Side-chain changes in a minibinder against a bacterial TIGR04255 family protein

The target was a bacterial TIGR04255 family protein, or possibly one domain of it: MANKIPNKIPKKLRKEPLLEAVWEIRFTGRKPSVAELLPGLVFQALPNKYPNIVRLPSADIPAPIVEHDPKLRYVPKIRLEGGNQAVQIGEHVVSLSCRRPYSGWKTFSKGIRTVITIIRDTGLIDRLERFSLKYIDLIELNQPPSLSCLNLEIKMGGYKIDTRPVQLRTEIKEGDIIHIIQIVSPAEASIPGEPGRLLGVLLDIDSIRTMKENESWPDVESHLDDVHLSSKKMFFGLLTPETIAKLEPEYEEGQS

The starting design was a minibinder of 64 residues: MKLTKKEIKKLKKIVKKYFKYVKDTGYYRLPINGDGEYLYFRGDSEFSIAMYELLKKLEKMEKE

Predicted complex (target, then binder):
Amino acid sequence: MANKIPNKIPKKLRKEPLLEAVWEIRFTGRKPSVAELLPGLVFQALPNKYPNIVRLPSADIPAPIVEHDPKLRYVPKIRLEGGNQAVQIGEHVVSLSCRRPYSGWKTFSKGIRTVITIIRDTGLIDRLERFSLKYIDLIELNQPPSLSCLNLEIKMGGYKIDTRPVQLRTEIKEGDIIHIIQIVSPAEASIPGEPGRLLGVLLDIDSIRTMKENESWPDVESHLDDVHLSSKKMFFGLLTPETIAKLEPEYEEGQS
Amino acid sequence: MKLTKKEIKKLKKIVKKYFKYVKDTGYYRLPINGDGEYLYFRGDSEFSIAMYELLKKLEKMEKE
Repeated sequence: MANKIPNKIPKKLRKEPLLEAVWEIRFTGRKPSVAELLPGLVFQALPNKYPNIVRLPSADIPAPIVEHDPKLRYVPKIRLEGGNQAVQIGEHVVSLSCRRPYSGWKTFSKGIRTVITIIRDTGLIDRLERFSLKYIDLIELNQPPSLSCLNLEIKMGGYKIDTRPVQLRTEIKEGDIIHIIQIVSPAEASIPGEPGRLLGVLLDIDSIRTMKENESWPDVESHLDDVHLSSKKMFFGLLTPETIAKLEPEYEEGQS
Repeated sequence: MKLTKKEIKKLKKIVKKYFKYVKDTGYYRLPINGDGEYLYFRGDSEFSIAMYELLKKLEKMEKE
């Protein structure tokens, strides 16, 4: 019999494990020059928010190679940075990322909607392919890192895979959303401006909604909260109750 | 896709510049082997993996 969380989802964790949140939209451009035009238009619309413009080395890869390889088709070419956020733009992709400190979904989703408004109004984007919310967390509760922090049991021919090195990838479909889940233990991260390296269990949940042929920007906006909630449920469902407690959860007052 | 020797060398330089950029500005790294080799990323691990795979393809094509 599984020990399921009582269906209460924390509003916040005081010991926040999040390393980075990423919203990504993939599309087919109306013109092949999306990556050349869109960065300037985004900068003009938000000159104080993302003032640092970086041309990525990937921008030098010839277009036939990028378009031929499905894994390279969505590579960003230009990055617009400010503070702990960045907008990345390629011929078939726009993303907004936020690394620590994470300001919460309300603020992050407001930023996403601002980017949507700007790129929609350019008229450069013809067909939307998919969008996703990706959350990368590092769980630092045990040294050495142990999968016992997760609702996950792995046996390999009688061997217990708790502290042994492991990398896992799986996909879980829930309605119209596919969660690509990657777990790496041990995993190592460094936080810019902080000394030392963090060691823990990495949990990468990429929650993807594929666009139907008749869907457009309003459908992306109307489904943002659903994808976020689904991702949040997956995240907390993968943590043991003990792990959640150790991360010092706060619950919404008077919500039920 | 067939590439000339010059094109292969040029692409390898581009991919190596990508890895240097992510390593110099990156904040996450994950092991890709049991041998202490790391892949760095900035929340775009799929592109780091794709670039690594491209590099391995280019190295094979160079040996023909």

The site had a helical patch and an adjoining sheet. The binder's two helices lay against the patch, which included target Pro57, Ile61, Ile65 and Leu72. Its strand paired backbone to backbone with target Glu188 and Ser190, and its following loop approached target Glu20 on the sheet. All structures and binding outcomes here were computed, and none was measured.

The first variant changed tyrosine 27 to leucine in the strand and glutamate 46 to tryptophan in the second helix, and was predicted to weaken binding. Leucine kept a backbone hydrogen bond to target Ser190 but lost the tyrosine's contacts with target Glu20, Arg99 and Pro192. The tryptophan's new contacts with target Ile180, Gln182 and Asp206 brought no net benefit, so the starting sequence remained the working design.

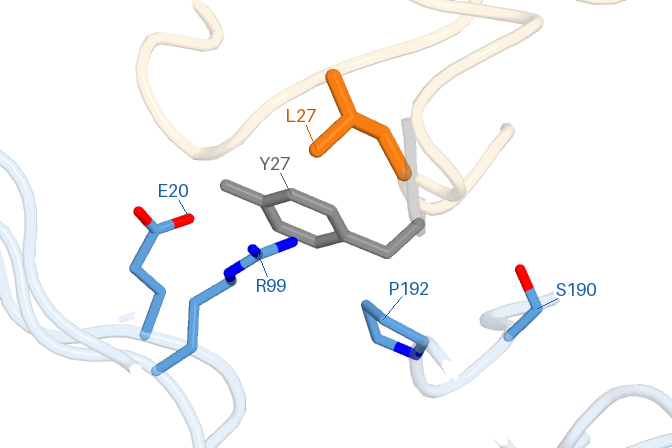
Tyrosine 27 (gray) to leucine (orange), with target Glu20, Arg99, Ser190 and Pro192 in blue. The close-ups each come from a single predicted structure, whose polar contacts are dashed; the text goes by what most predictions agree on, which may be fewer bonds.

Changing leucine 11 to valine, isoleucine 14 to arginine and glutamate 46 to leucine was predicted to impair binding. In the first helix, the shorter valine lost target Ile65, while arginine gained a salt bridge to target Asp60 but lost Ile61. The binder shifted, perhaps because its hydrophobic hold on the patch had loosened.

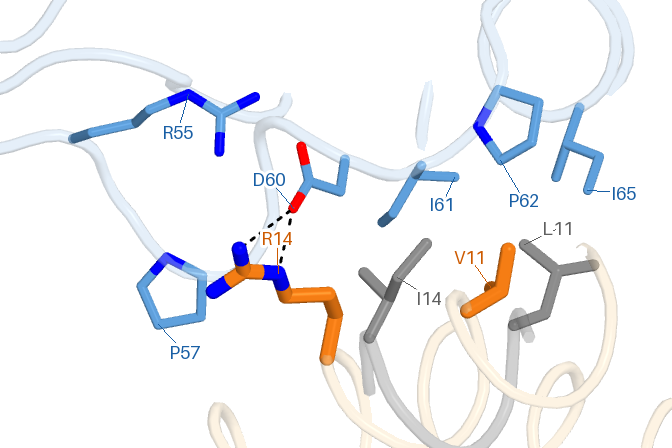
Isoleucine 14 to arginine and leucine 11 to valine, near target Asp60, Ile61, Pro62 and Ile65.

Tyrosine 21 to arginine, together with tyrosine 27 to arginine, was predicted to destabilize the complex greatly. Binder Tyr21, in the first helix, had rested on target Leu56 and Pro57 and hydrogen-bonded to Arg79. Both rings' packing disappeared, and the new positive charges lay beside target Arg79 and Arg99, suggesting repulsion.

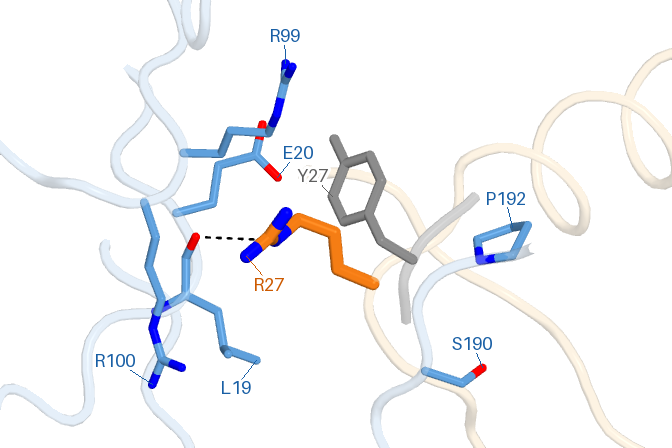
Tyrosine 27 to arginine, near target Glu20, Arg99 and Ser190.

The next variant changed tyrosine 21 to methionine, alanine 50 to glutamine and glutamate 53 to aspartate. It was predicted to be harmless, but was not kept. Methionine preserved the packing against target Leu56 and Pro57 without the hydrogen bond, suggesting that nonpolar contact mattered more there. In the second helix, glutamine still met target Lys71, while the shorter aspartate lost the salt bridge to it.

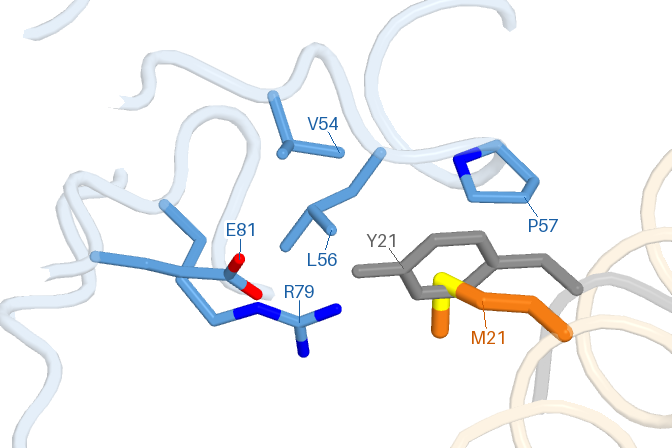
Tyrosine 21 to methionine, near target Leu56, Pro57 and Arg79.

Arginine 42 to isoleucine and glutamate 46 to phenylalanine left predicted binding about the same. Removing the loop arginine sacrificed a salt bridge to target Glu81 but withdrew a positive charge from beside target Arg79 and Arg99, effects that may have cancelled. Phenylalanine settled against target Lys71. Neither change was retained.

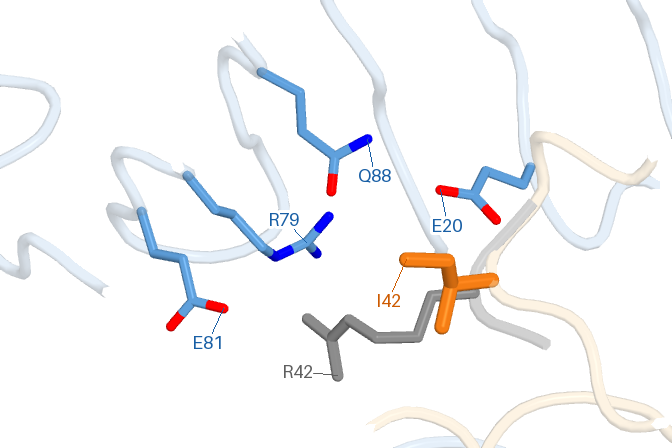
Arginine 42 to isoleucine, near target Glu20, Arg79, Glu81 and Gln88.

Tyrosine 18 to glutamate, paired with glutamate 53 to arginine, was predicted to be harmful. The new glutamate in the first helix hydrogen-bonded to the backbone of target Ser58, but the second helix lost its salt bridges to target Lys71 and Asp69. Losing the Lys71 bridge had been tolerated earlier, so that loss alone seemed an insufficient explanation.

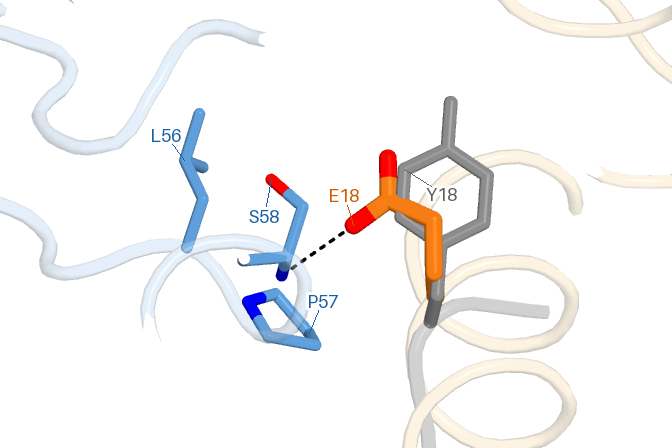
Tyrosine 18 to glutamate, near target Leu56, Pro57 and Ser58.

A variant combining isoleucine 14 to phenylalanine, arginine 29 to tryptophan and lysine 57 to asparagine was predicted to weaken binding severely. The original residues had respectively packed against target Asp60 and Ile61, formed a salt bridge with Glu188, and formed another with Asp69. The altered binder could not be placed reliably, leaving the cause unresolved.

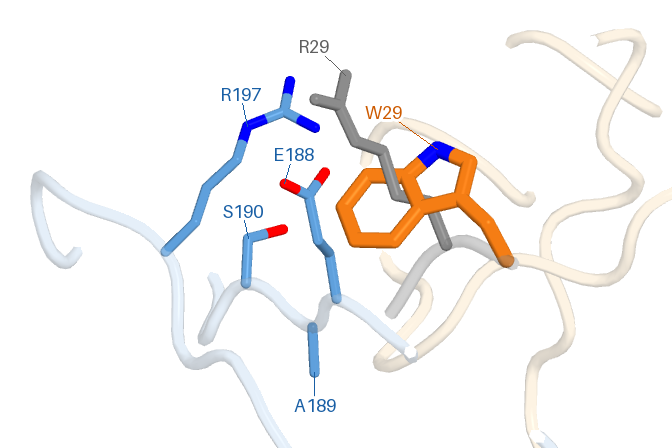
Arginine 29 to tryptophan, with target Glu188, Ser190 and Arg197.

Leucine 11 to isoleucine and arginine 42 to proline were predicted to be harmless together and were not carried forward. Isoleucine, equally large and nonpolar, maintained contact with target Pro62 and Ile65. Proline only grazed target Glu20 and Arg99, again suggesting that the loop arginine was dispensable.

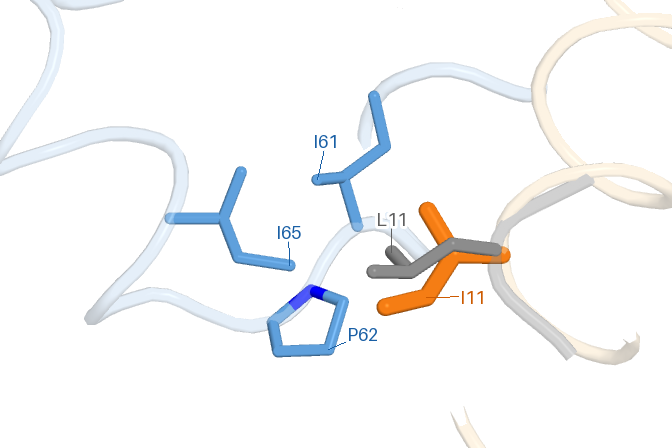
Leucine 11 to isoleucine, near target Ile61, Pro62 and Ile65.

Changing leucine 11 to tryptophan, tyrosine 18 to phenylalanine and arginine 29 to asparagine was predicted to impair binding greatly. No dependable bound arrangement emerged. Tryptophan may have been too bulky beside target Pro62 and Ile65, and neutral asparagine could not replace the salt bridge to target Glu188, but neither effect was isolated.

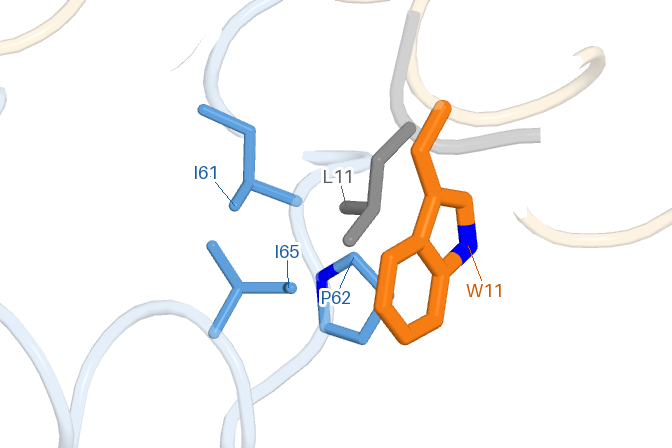
Leucine 11 to tryptophan, with target Ile61, Pro62 and Ile65.

Isoleucine 32 to valine and glycine 43 to tyrosine, both at loop positions, were together predicted to strengthen binding. Neither residue at binder position 32 made steady contact. Glycine had offered a backbone hydrogen bond to target Glu20, whereas tyrosine lay across target Glu20, Val22 and Gln88, hydrogen-bonding to Gln88, Ser95 and, through its backbone, Lys134. This broader contact may have helped, although an indirect effect of valine was also possible. The variant became the working design.

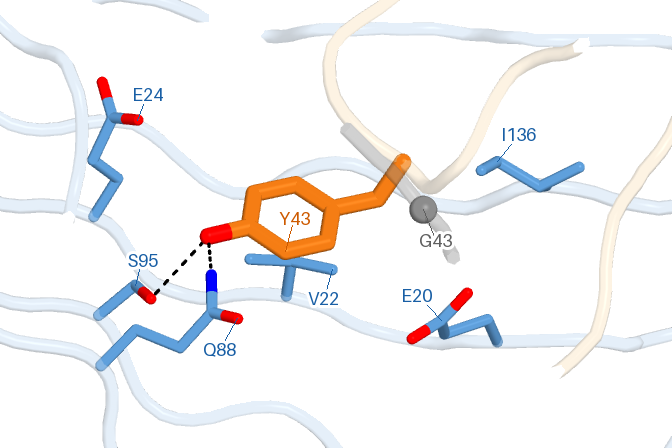
Glycine 43 to tyrosine, near target Glu20, Val22, Gln88 and Ser95.

On this background, phenylalanine 19 to leucine and aspartate 44 to asparagine made little difference to predicted binding. Binder position 19 remained out of steady contact. Asparagine removed a negative charge near target Glu24 but only brushed that residue, Arg26 and Lys134. The working design stayed as it was.

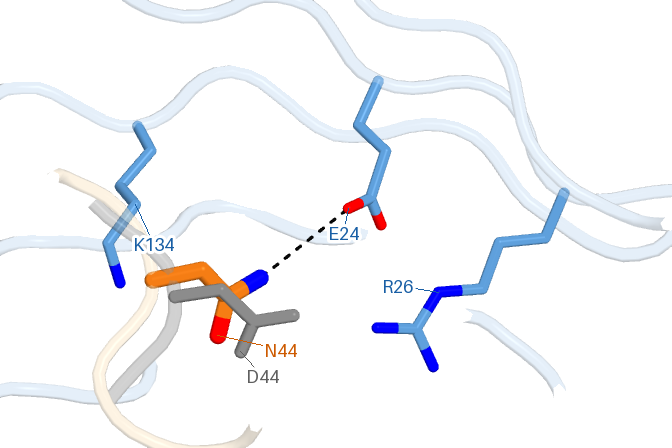
Aspartate 44 to asparagine, near target Glu24, Arg26 and Lys134.

Tyrosine 43 to glycine with serine 45 to glycine was predicted to be harmless, and was not adopted. The ring's contacts vanished, as did the serine's hydrogen bond to target Gln182, while the backbone of binder Gly43 bonded to target Glu20 and Lys134. The tyrosine therefore appeared unnecessary, at least with glycine at position 45.

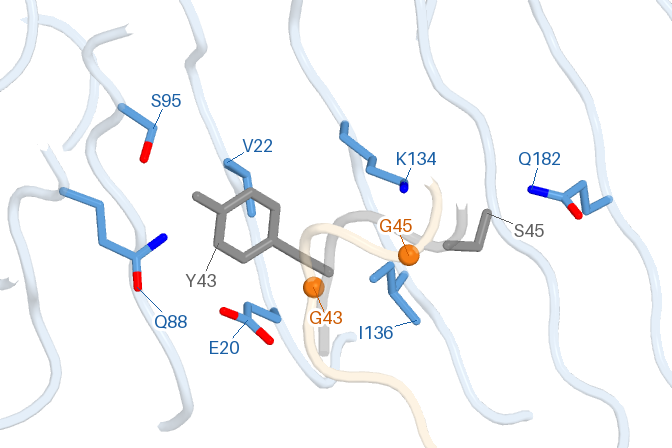
Tyrosine 43 and serine 45 to glycine, near target Glu20, Gln88, Lys134 and Gln182.

Leucine 11 to tryptophan, tyrosine 21 to isoleucine and tyrosine 27 to serine were jointly predicted to destabilize the complex severely. The old side chains had rested against target Pro62 and Ile65, Leu56 and Pro57, and Ser190, respectively. The new model was too uncertain to show what replaced those contacts, although tryptophan 11 had now twice accompanied a large predicted loss.

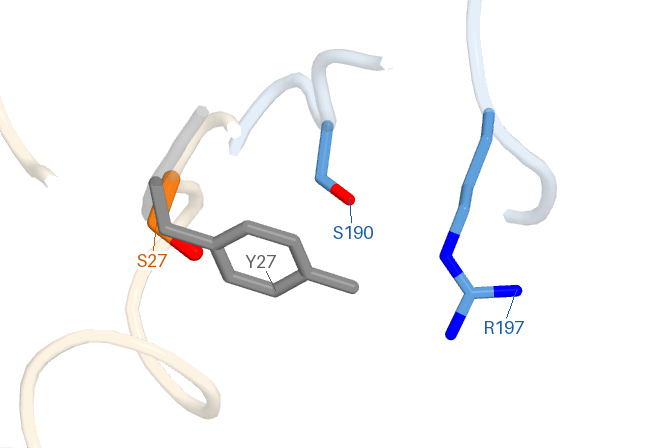
Tyrosine 27 to serine, with target Ser190 and Arg197.

Changing tyrosine 43 to glycine, aspartate 44 to asparagine and serine 45 to proline was predicted to improve binding, and all three were kept. Glycine gave up the ring's contacts and restored the backbone bond to target Glu20. Asparagine replaced a like-charge encounter with a hydrogen bond to target Glu24. Proline lost the serine's bond to target Gln182 but joined asparagine against target Lys134. Since glycine and asparagine had each appeared in neutral variants, proline at the start of the second helix may have helped position the loop, but it was never tried alone.

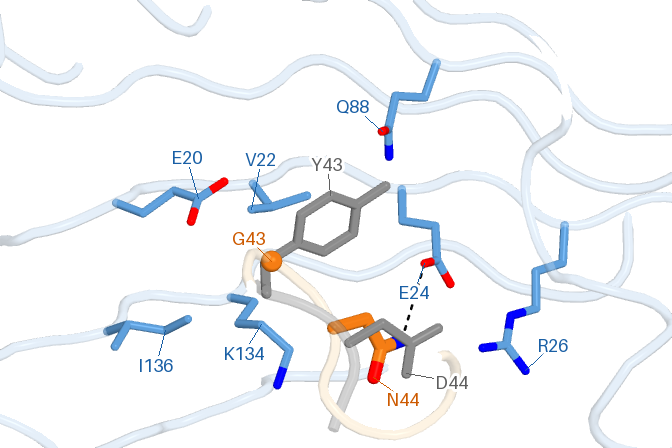
Tyrosine 43 to glycine and aspartate 44 to asparagine, near target Glu20, Glu24 and Lys134.

Proline 31 to isoleucine with isoleucine 49 to leucine was predicted to be very harmful, and was discarded. In the strand, proline had rested on target Val184, whereas isoleucine paired with the backbone of target Pro186 and leaned on Glu188. Replacing proline frees a backbone amide, which may have encouraged a less favorable strand arrangement. Binder position 49 lost only a glancing contact with target Lys71.

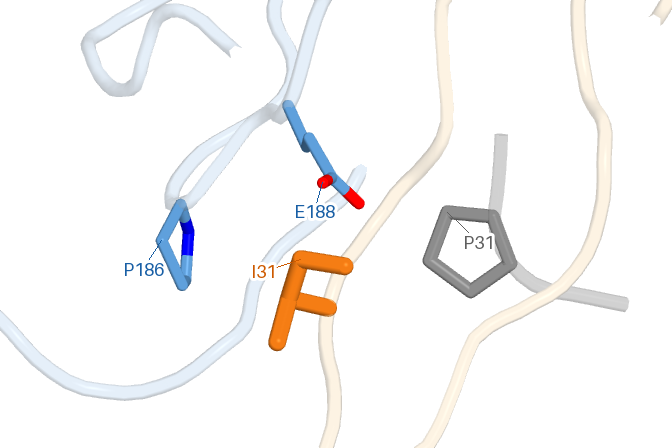
Proline 31 to isoleucine, with the old binder laid onto the new pose, near target Pro186 and Glu188.

The best design thus carried isoleucine 32 to valine, aspartate 44 to asparagine and serine 45 to proline. Its interface was modelled with confidence, and the changes together were predicted to strengthen binding greatly over the start.

Its sequence was: MKLTKKEIKKLKKIVKKYFKYVKDTGYYRLPVNGDGEYLYFRGNPEFSIAMYELLKKLEKMEKE

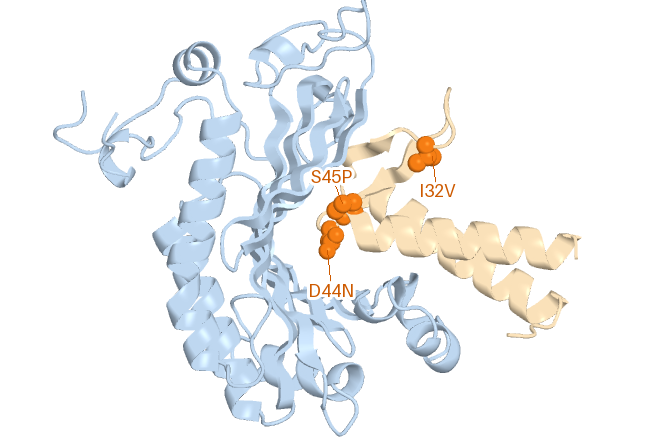
The final complex, with the target pale blue, the binder pale orange and side chains that differ from the start as orange spheres.

Against the target's helical patch, the predictions favored medium aliphatic side chains at binder positions 11 and 14, and tyrosine or methionine at 21. Binder Phe47 and Met51, never varied, added hydrophobic packing, while binder Glu53 and Lys57 complemented target Lys71 and Asp69. In the binder's strand, the favored residues were Tyr27 beside target Ser190, Arg29 opposite target Glu188 and Pro31 on target Val184, with binder Tyr28 nestled against target Leu19, Ile136 and Leu202. Near target Glu24 and Lys134, the preferred binder combination was Gly43, a neutral amide at 44 and Pro45, in a design also carrying Val32. Binder position 42 was tolerant. Although every change was tested in company, the predictions argued against bulky rings at 11 or 14, arginine at 14, 21, 27 or 53, and replacing the strand's Tyr27, Arg29 or Pro31.